# A nanobody against an MmcQ/YjbR family protein

The surface covered by this nanobody was largely helical, with hydrophobic side chains lying among charged ones and loops at the margins. It belonged to an MmcQ/YjbR family DNA-binding protein from Chloroflexota.

Target sequence: MARATSKQAEQRRARLVTICEALPEVDTTGSQHLNFRVRGKVIAYYLDDHHCDGMIVVSVKTTPALQAMLVEDDPACFSLTPYMAHRGWVSVRIDGRSVDWDKVAALVRASYRLVAPKRLATQLPEA

Starting nanobody: DVQLQASGGGSVQAGGSLRLSCVASQNFFITVLLGWYRQVPGSQRERVALIFDYRPTLAGSVEGRFTISRDNAKNSIYLQMNNLKPEDSAVYYCRAIDRQDYWGQGTQVTVSS

Predicted starting complex, target first:
Amino acid sequence: MARATSKQAEQRRARLVTICEALPEVDTTGSQHLNFRVRGKVIAYYLDDHHCDGMIVVSVKTTPALQAMLVEDDPACFSLTPYMAHRGWVSVRIDGRSVDWDKVAALVRASYRLVAPKRLATQLPEA
Amino acid sequence: DVQLQASGGGSVQAGGSLRLSCVASQNFFITVLLGWYRQVPGSQRERVALIFDYRPTLAGSVEGRFTISRDNAKNSIYLQMNNLKPEDSAVYYCRAIDRQDYWGQGTQVTVSS
Repeated sequence: MARATSKQAEQRRARLVTICEALPEVDTTGSQHLNFRVRGKVIAYYLDDHHCDGMIVVSVKTTPALQAMLVEDDPACFSLTPYMAHRGWVSVRIDGRSVDWDKVAALVRASYRLVAPKRLATQLPEA
Repeated sequence: DVQLQASGGGSVQAGGSLRLSCVASQNFFITVLLGWYRQVPGSQRERVALIFDYRPTLAGSVEGRFTISRDNAKNSIYLQMNNLKPEDSAVYYCRAIDRQDYWGQGTQVTVSS
């Protein structure tokens, strides 16, 4: 499959940062790999070739049911996150020809709802 | 804990319409997935219609005939079922997922030819 160019990868990385930091009290740490956290708990990872697999993914928390549906419905785009699959985490490819950024944003917001303190999670507006 | 109450089922002739309702005991602010499933005796529950982050997705067999919607003010989701077919006969269950997975008790839909 065609991979994003280095320039596209940097643009996509920056777009993910914008999506995540739009959420209440989310901070970003890292360099090649990013961690997005609320109150010390990770809601998403940006992983650039993290497992020597040549892939760039966003990993987010879901539920076992949602994880299974995503992987079943589009296995080219979604995969189980190593070490974290049993906790409902899923990885989304963002290194392909195009990226469905509405779906990425929806998944980040869903992870936020699952991880953040309830009071903060209820502050998210309707999409 | 969230409690879900499904209603609106009944008997209808093929080509008819029904609207199912599911009322939650709490609001949906932290809910990540809402939806409707159906089950025929002897089979597993199958997806009918889901809402993920306010985006609906419908099973292919009901696309164009069914519509799912949510009303946050009423803590409710709905399934509008048009042009019903005998194969749509089933018990319909609503589902809500937040940090836990909740199911309604079901409502019977029976479509006669």

All structures and changes in binding were computed, and none was checked by experiment. Residues are numbered sequentially along each chain, not by an antibody scheme. Each step made one or two swaps in the baseline, the best design up to that point.

## CDR2 and the tip of CDR3

Step 1 changed phenylalanine 52 to leucine in CDR2, which was predicted to stabilize the complex greatly. The ring had rested against the target's Leu66, Ala106, Leu107 and Ala110, and leucine kept all but Ala110. The binder's Arg55 also gained a salt bridge to target Asp100, though close to the like charge of Lys103. A smaller hydrophobe may have let the loop settle better. This design became the baseline.

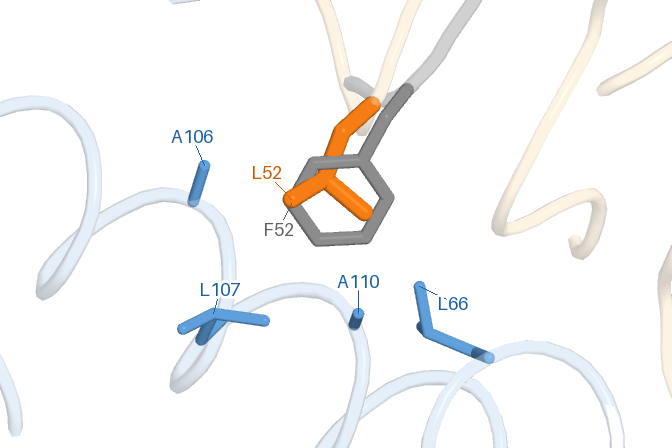
Phenylalanine 52 to leucine beside Leu66, Ala106, Leu107 and Ala110, with the old side chain gray, the new one orange and target residues blue. These views use one predicted model apiece and draw its polar contacts as dashes; the text follows the consensus of the predictions, so the two can differ.

Step 2 combined threonine 57 to glutamate in CDR2 with arginine 99 to tyrosine in CDR3, and came out behind in the prediction. Glu57 formed a salt bridge with target Lys103, where threonine had made no lasting contact. Tyr99 still touched target Leu114 but lacked arginine's hydrogen bonds to the backbone of Leu114 and Ala116. The binder also lost contacts with Arg113 and Lys118. Neither swap was kept.

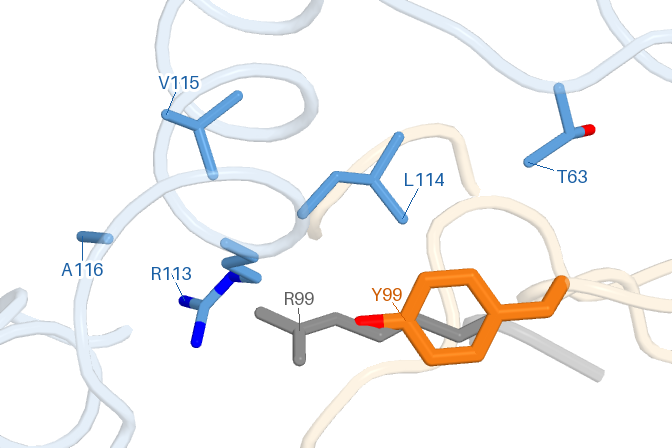
Arginine 99 to tyrosine near target Arg113, Leu114 and Ala116.

In step 3, changing tyrosine 54 to aspartate in CDR2 was predicted to destabilize the complex severely. The ring had lain against Glu126 and Ala127 at the target's C-terminus. Aspartate gave up that packing and put a negative charge near Glu126, probably adding repulsion. Tyr54 stayed.

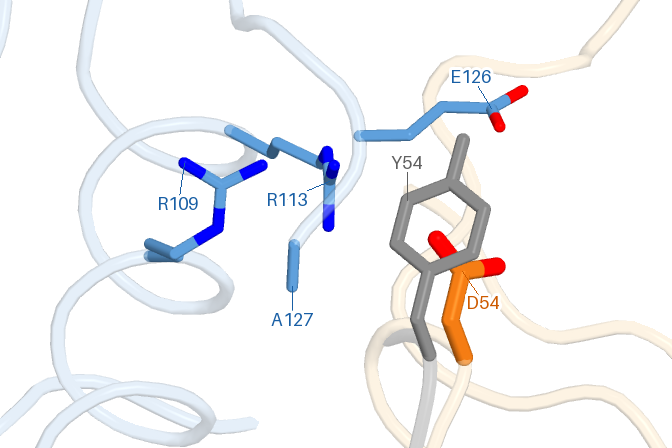
Tyrosine 54 to aspartate near target Glu126 and Ala127.

Step 4 made the arginine 99 to tyrosine swap alone, and it fell far behind in the prediction. Tyrosine touched target Leu114 and hydrogen-bonded to its backbone, but the bond to Ala116 was gone. Arginine, which was retained, probably suited this helix end because its guanidinium can donate to several exposed carbonyls. The milder setback in step 2 hinted that Glu57 had offered some compensation.

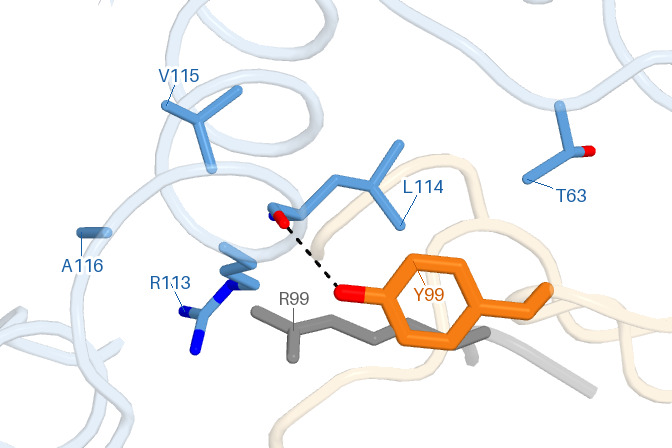
Arginine 99 to tyrosine, made alone, beside target Leu114 and Ala116.

A large predicted destabilization followed step 5, aspartate 53 to glutamate in CDR2. Both acids formed salt bridges with target Arg109 and Arg113 and touched Ala106, so the local contacts did not explain the result. The binder's Ile30 did lose target Lys118, perhaps because the longer side chain nudged the loops. Asp53 remained.

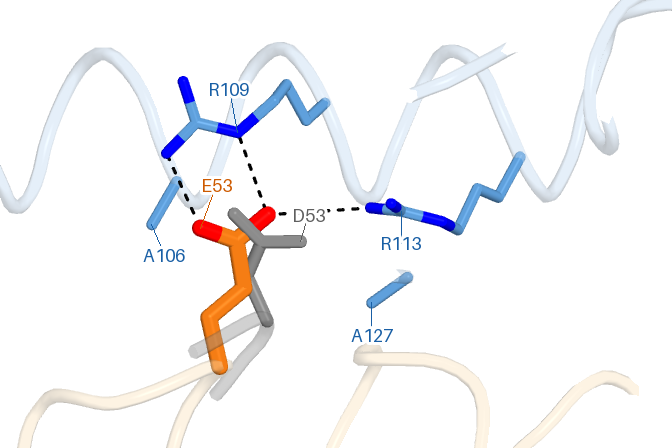
Aspartate 53 to glutamate beside target Ala106, Arg109 and Arg113.

Step 6, arginine 55 to asparagine in CDR2, came out behind in the prediction and was dropped. Arginine had paired with target Asp100 and lain against Lys103. Asparagine removed the charge conflict with that lysine, but only grazed Asp102, Lys103 and Ala106. It seemed too short to reach Asp100.

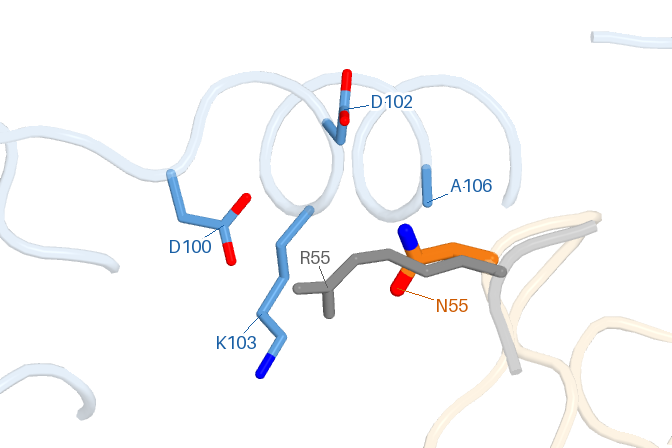
Arginine 55 to asparagine near target Asp100, Asp102, Lys103 and Ala106.

Step 7 changed arginine 55 to phenylalanine and was predicted to destabilize the complex greatly. The ring kept contact with target Lys103 but had no polar group to replace the salt bridge with Asp100. A purely hydrophobic side chain apparently fitted poorly among these charges, and the baseline stood.

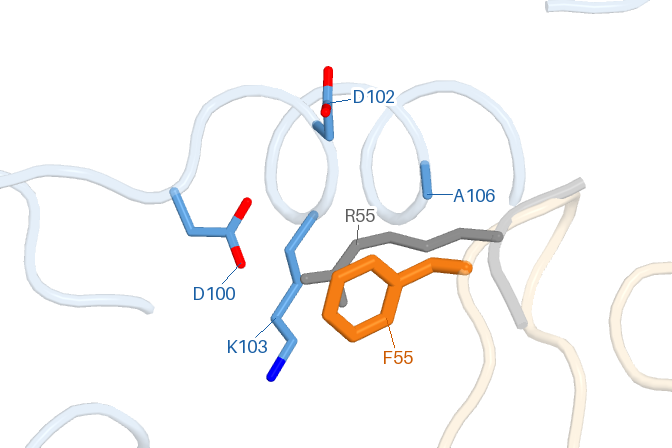
Arginine 55 to phenylalanine near target Asp100 and Lys103.

## CDR1 and the hydrophobic patch around target Leu66

Step 8 paired phenylalanine 29 to serine with leucine 33 to alanine, both in CDR1, and came out ahead in the prediction. Ser29 preserved the backbone hydrogen bond to target Arg113 and the contact with Thr122. Ala33 touched target Leu66, whereas leucine had lacked a consistent partner in the baseline, and the binder's Ile97 reached Leu66 too. Less bulk may have allowed a closer approach, though neither swap could be credited alone. Both entered the baseline.

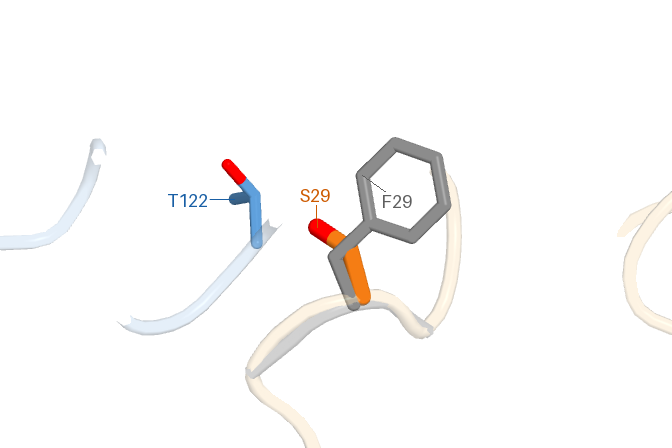
Phenylalanine 29 to serine beside target Thr122.

Step 9 joined alanine 33 to tyrosine with aspartate 98 to tryptophan in CDR3, a pair predicted to destabilize the complex strongly. Tyr33 extended from target Leu66 to Met69. Trp98 pressed against Thr63 and Leu114, which aspartate had only brushed, and made a backbone hydrogen bond to Thr63. However, the nanobody shifted, and CDR1 lost target Arg113, Lys118 and Thr122. The added bulk may have displaced it, and both swaps were discarded.

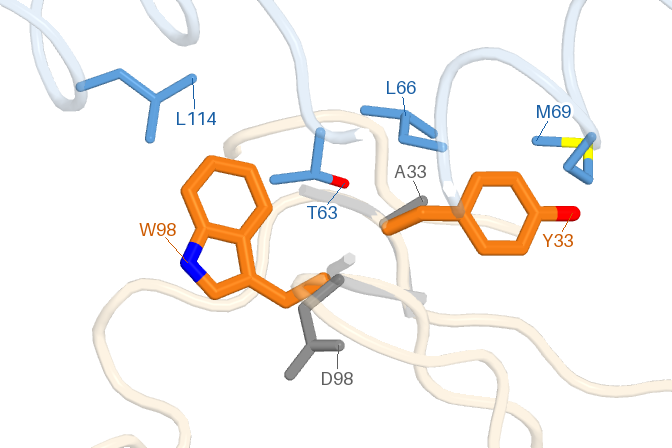
Aspartate 98 to tryptophan and alanine 33 to tyrosine near target Thr63, Leu66, Met69 and Leu114, with the old binder laid onto the new pose.

In step 10, leucine 52 to isoleucine together with arginine 99 to leucine finished far behind in the prediction. Ile52 touched target Ala106 and Leu107 but not Leu66. Leu99, with no side-chain donor, lost the hydrogen bonds to the backbone of Arg113, Leu114 and Ala116 and merely skimmed Ala65. That loss echoed step 4, but isoleucine's share could not be separated. Neither swap was carried forward.

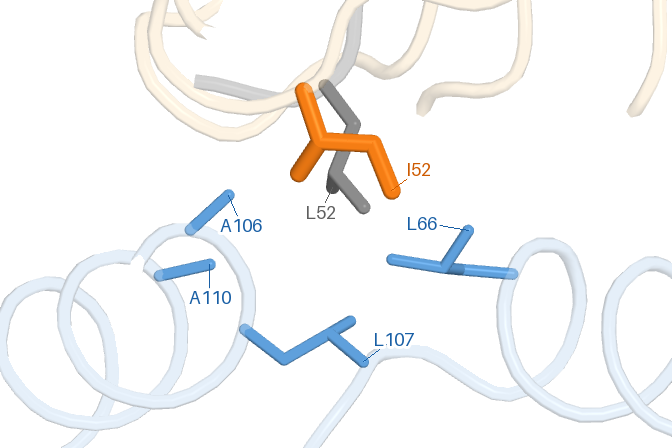
Leucine 52 to isoleucine among target Leu66, Ala106, Leu107 and Ala110.

## The CDR2 face and its CDR1 neighbors

Step 11 changed arginine 55 to tyrosine and was predicted to stabilize the complex. A hydrogen bond to target Asp100 replaced the salt bridge, and the ring lay against Asp100, Asp102 and Lys103 without bringing a positive charge near the lysine. The contrast with phenylalanine pointed to the hydroxyl, and that with asparagine to reach. Tyr55 joined the baseline.

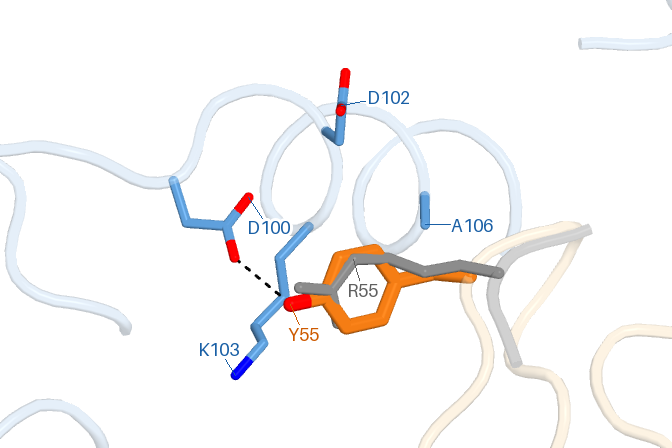
Arginine 55 to tyrosine beside target Asp100, Asp102 and Lys103.

With step 12, alanine 33 to valine, the design came out far behind in the prediction. Valine still touched target Leu66, but the binder's Ile97 lost that residue and Ser29 lost Thr122. Branching so near the backbone may have crowded the loops, so alanine stayed.

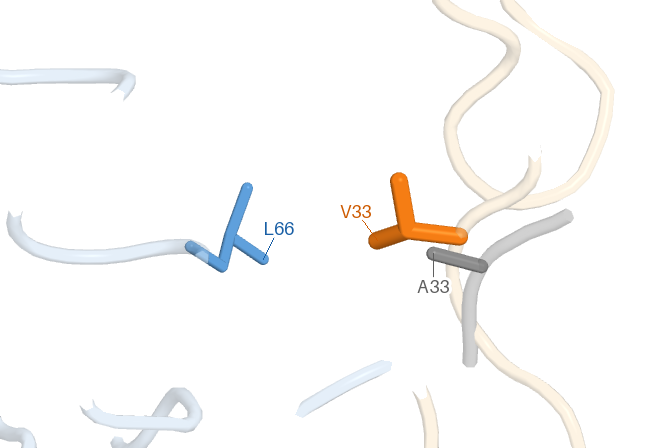
Alanine 33 to valine beside target Leu66.

Step 13, leucine 52 to arginine, was predicted to destabilize the complex sharply and was set aside. Leucine had nestled against target Ala106 and Leu107. The variant could not be placed reliably on the target, leaving its contacts unknown. Burying a long, charged side chain in this hydrophobic patch was a plausible cause.

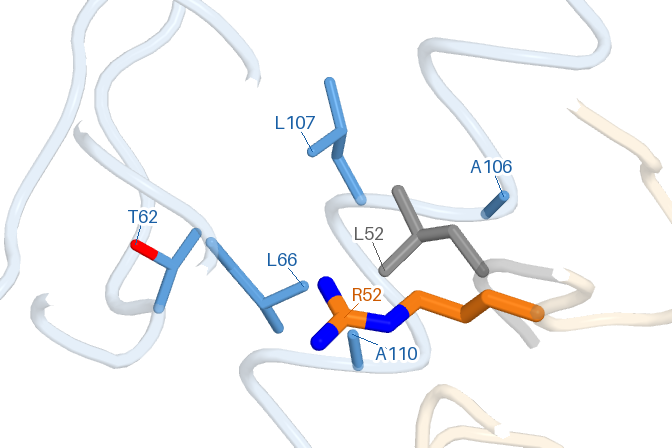
Leucine 52 to arginine near target Leu66, Ala106 and Leu107, with the variant laid onto the earlier design's pose.

Step 14 combined serine 29 to tryptophan with aspartate 53 to tyrosine and trailed far behind in the prediction. Trp29 kept serine's contacts and added target Lys118. Tyr53 reached Leu124 and hydrogen-bonded to the backbone of Pro125, but gave up the salt bridges to Arg109 and Arg113. The binder's Val32 also lost Ala110 and Arg113. The missing charge was a likely contributor, although the swaps were not separated. Neither was kept.

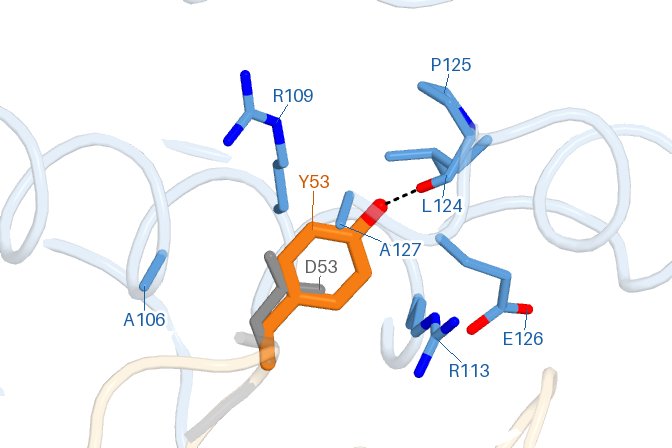
Aspartate 53 to tyrosine near target Arg109, Arg113, Leu124 and Pro125.

## The edges of CDR3 and CDR1

Step 15, arginine 95 to asparagine in CDR3, came out about level in the prediction. Arginine had only brushed target Ala65, and asparagine found no regular partner, so the position seemed to contribute little. The baseline kept Arg95.

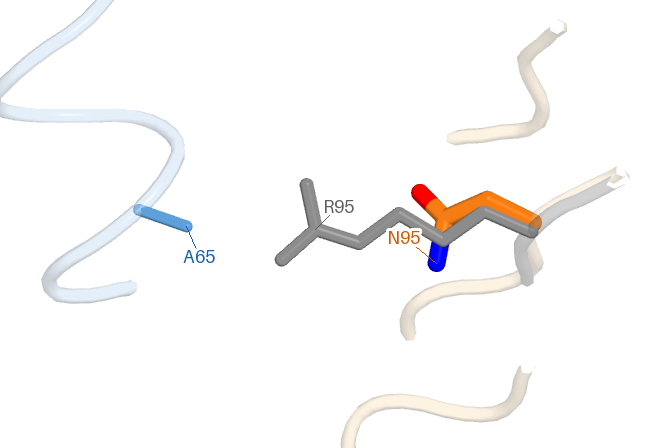
Arginine 95 to asparagine near target Ala65.

Step 16 changed serine 29 to proline, which was predicted to destabilize the complex. The backbone hydrogen bond to target Arg113 survived, but the contact with Thr122 did not. Proline's ring may have restricted the shape of CDR1, and serine was retained.

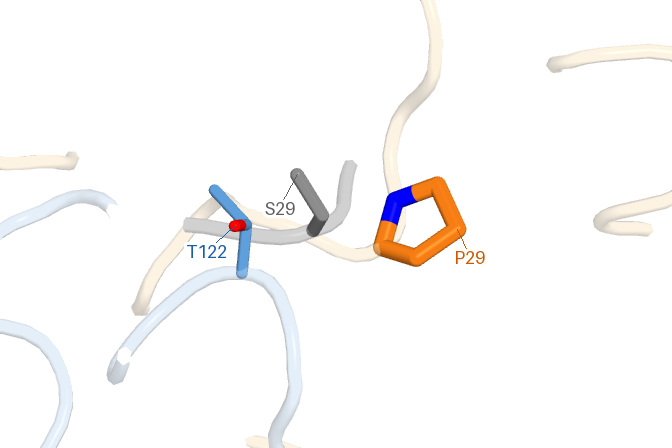
Serine 29 to proline near target Thr122.

## The interface as a whole

The best design was the one from step 11, far ahead of the start in the prediction and with a confidently modelled interface. It carried phenylalanine 29 to serine, leucine 33 to alanine, phenylalanine 52 to leucine and arginine 55 to tyrosine.

Final nanobody: DVQLQASGGGSVQAGGSLRLSCVASQNFSITVALGWYRQVPGSQRERVALILDYYPTLAGSVEGRFTISRDNAKNSIYLQMNNLKPEDSAVYYCRAIDRQDYWGQGTQVTVSS

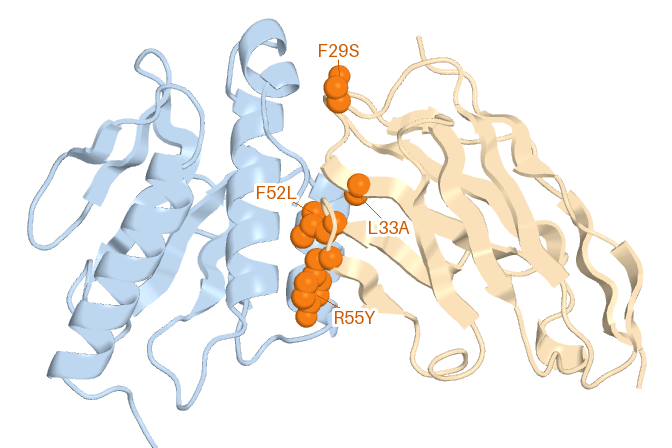
The final complex, with the target pale blue, the binder pale orange and the side chains that differ from the start as orange spheres.

The predictions favored modest hydrophobes at the center: binder Leu52 against target Ala106 and Leu107, and Ala33 against Leu66. Around them, they favored a short acid at binder position 53 for Arg109 and Arg113, tyrosine at 54 beside Glu126, tyrosine at 55 with a hydroxyl for Asp100, and arginine at 99 for the backbone around Leu114. Serine sufficed at 29. The binder's Ile30, Val32, Arg47, Leu50, Asn72 and Ile97 also made contacts but were never varied.

The predictions disfavored arginine at 52, valine at 33, a longer acid at 53, negative charge at 54, proline at 29, and side chains at 55 or 99 that gave up their polar bonds. Large rings added in pairs gained local contacts but cost others, so the models favored a close fit across the loops over extra bulk.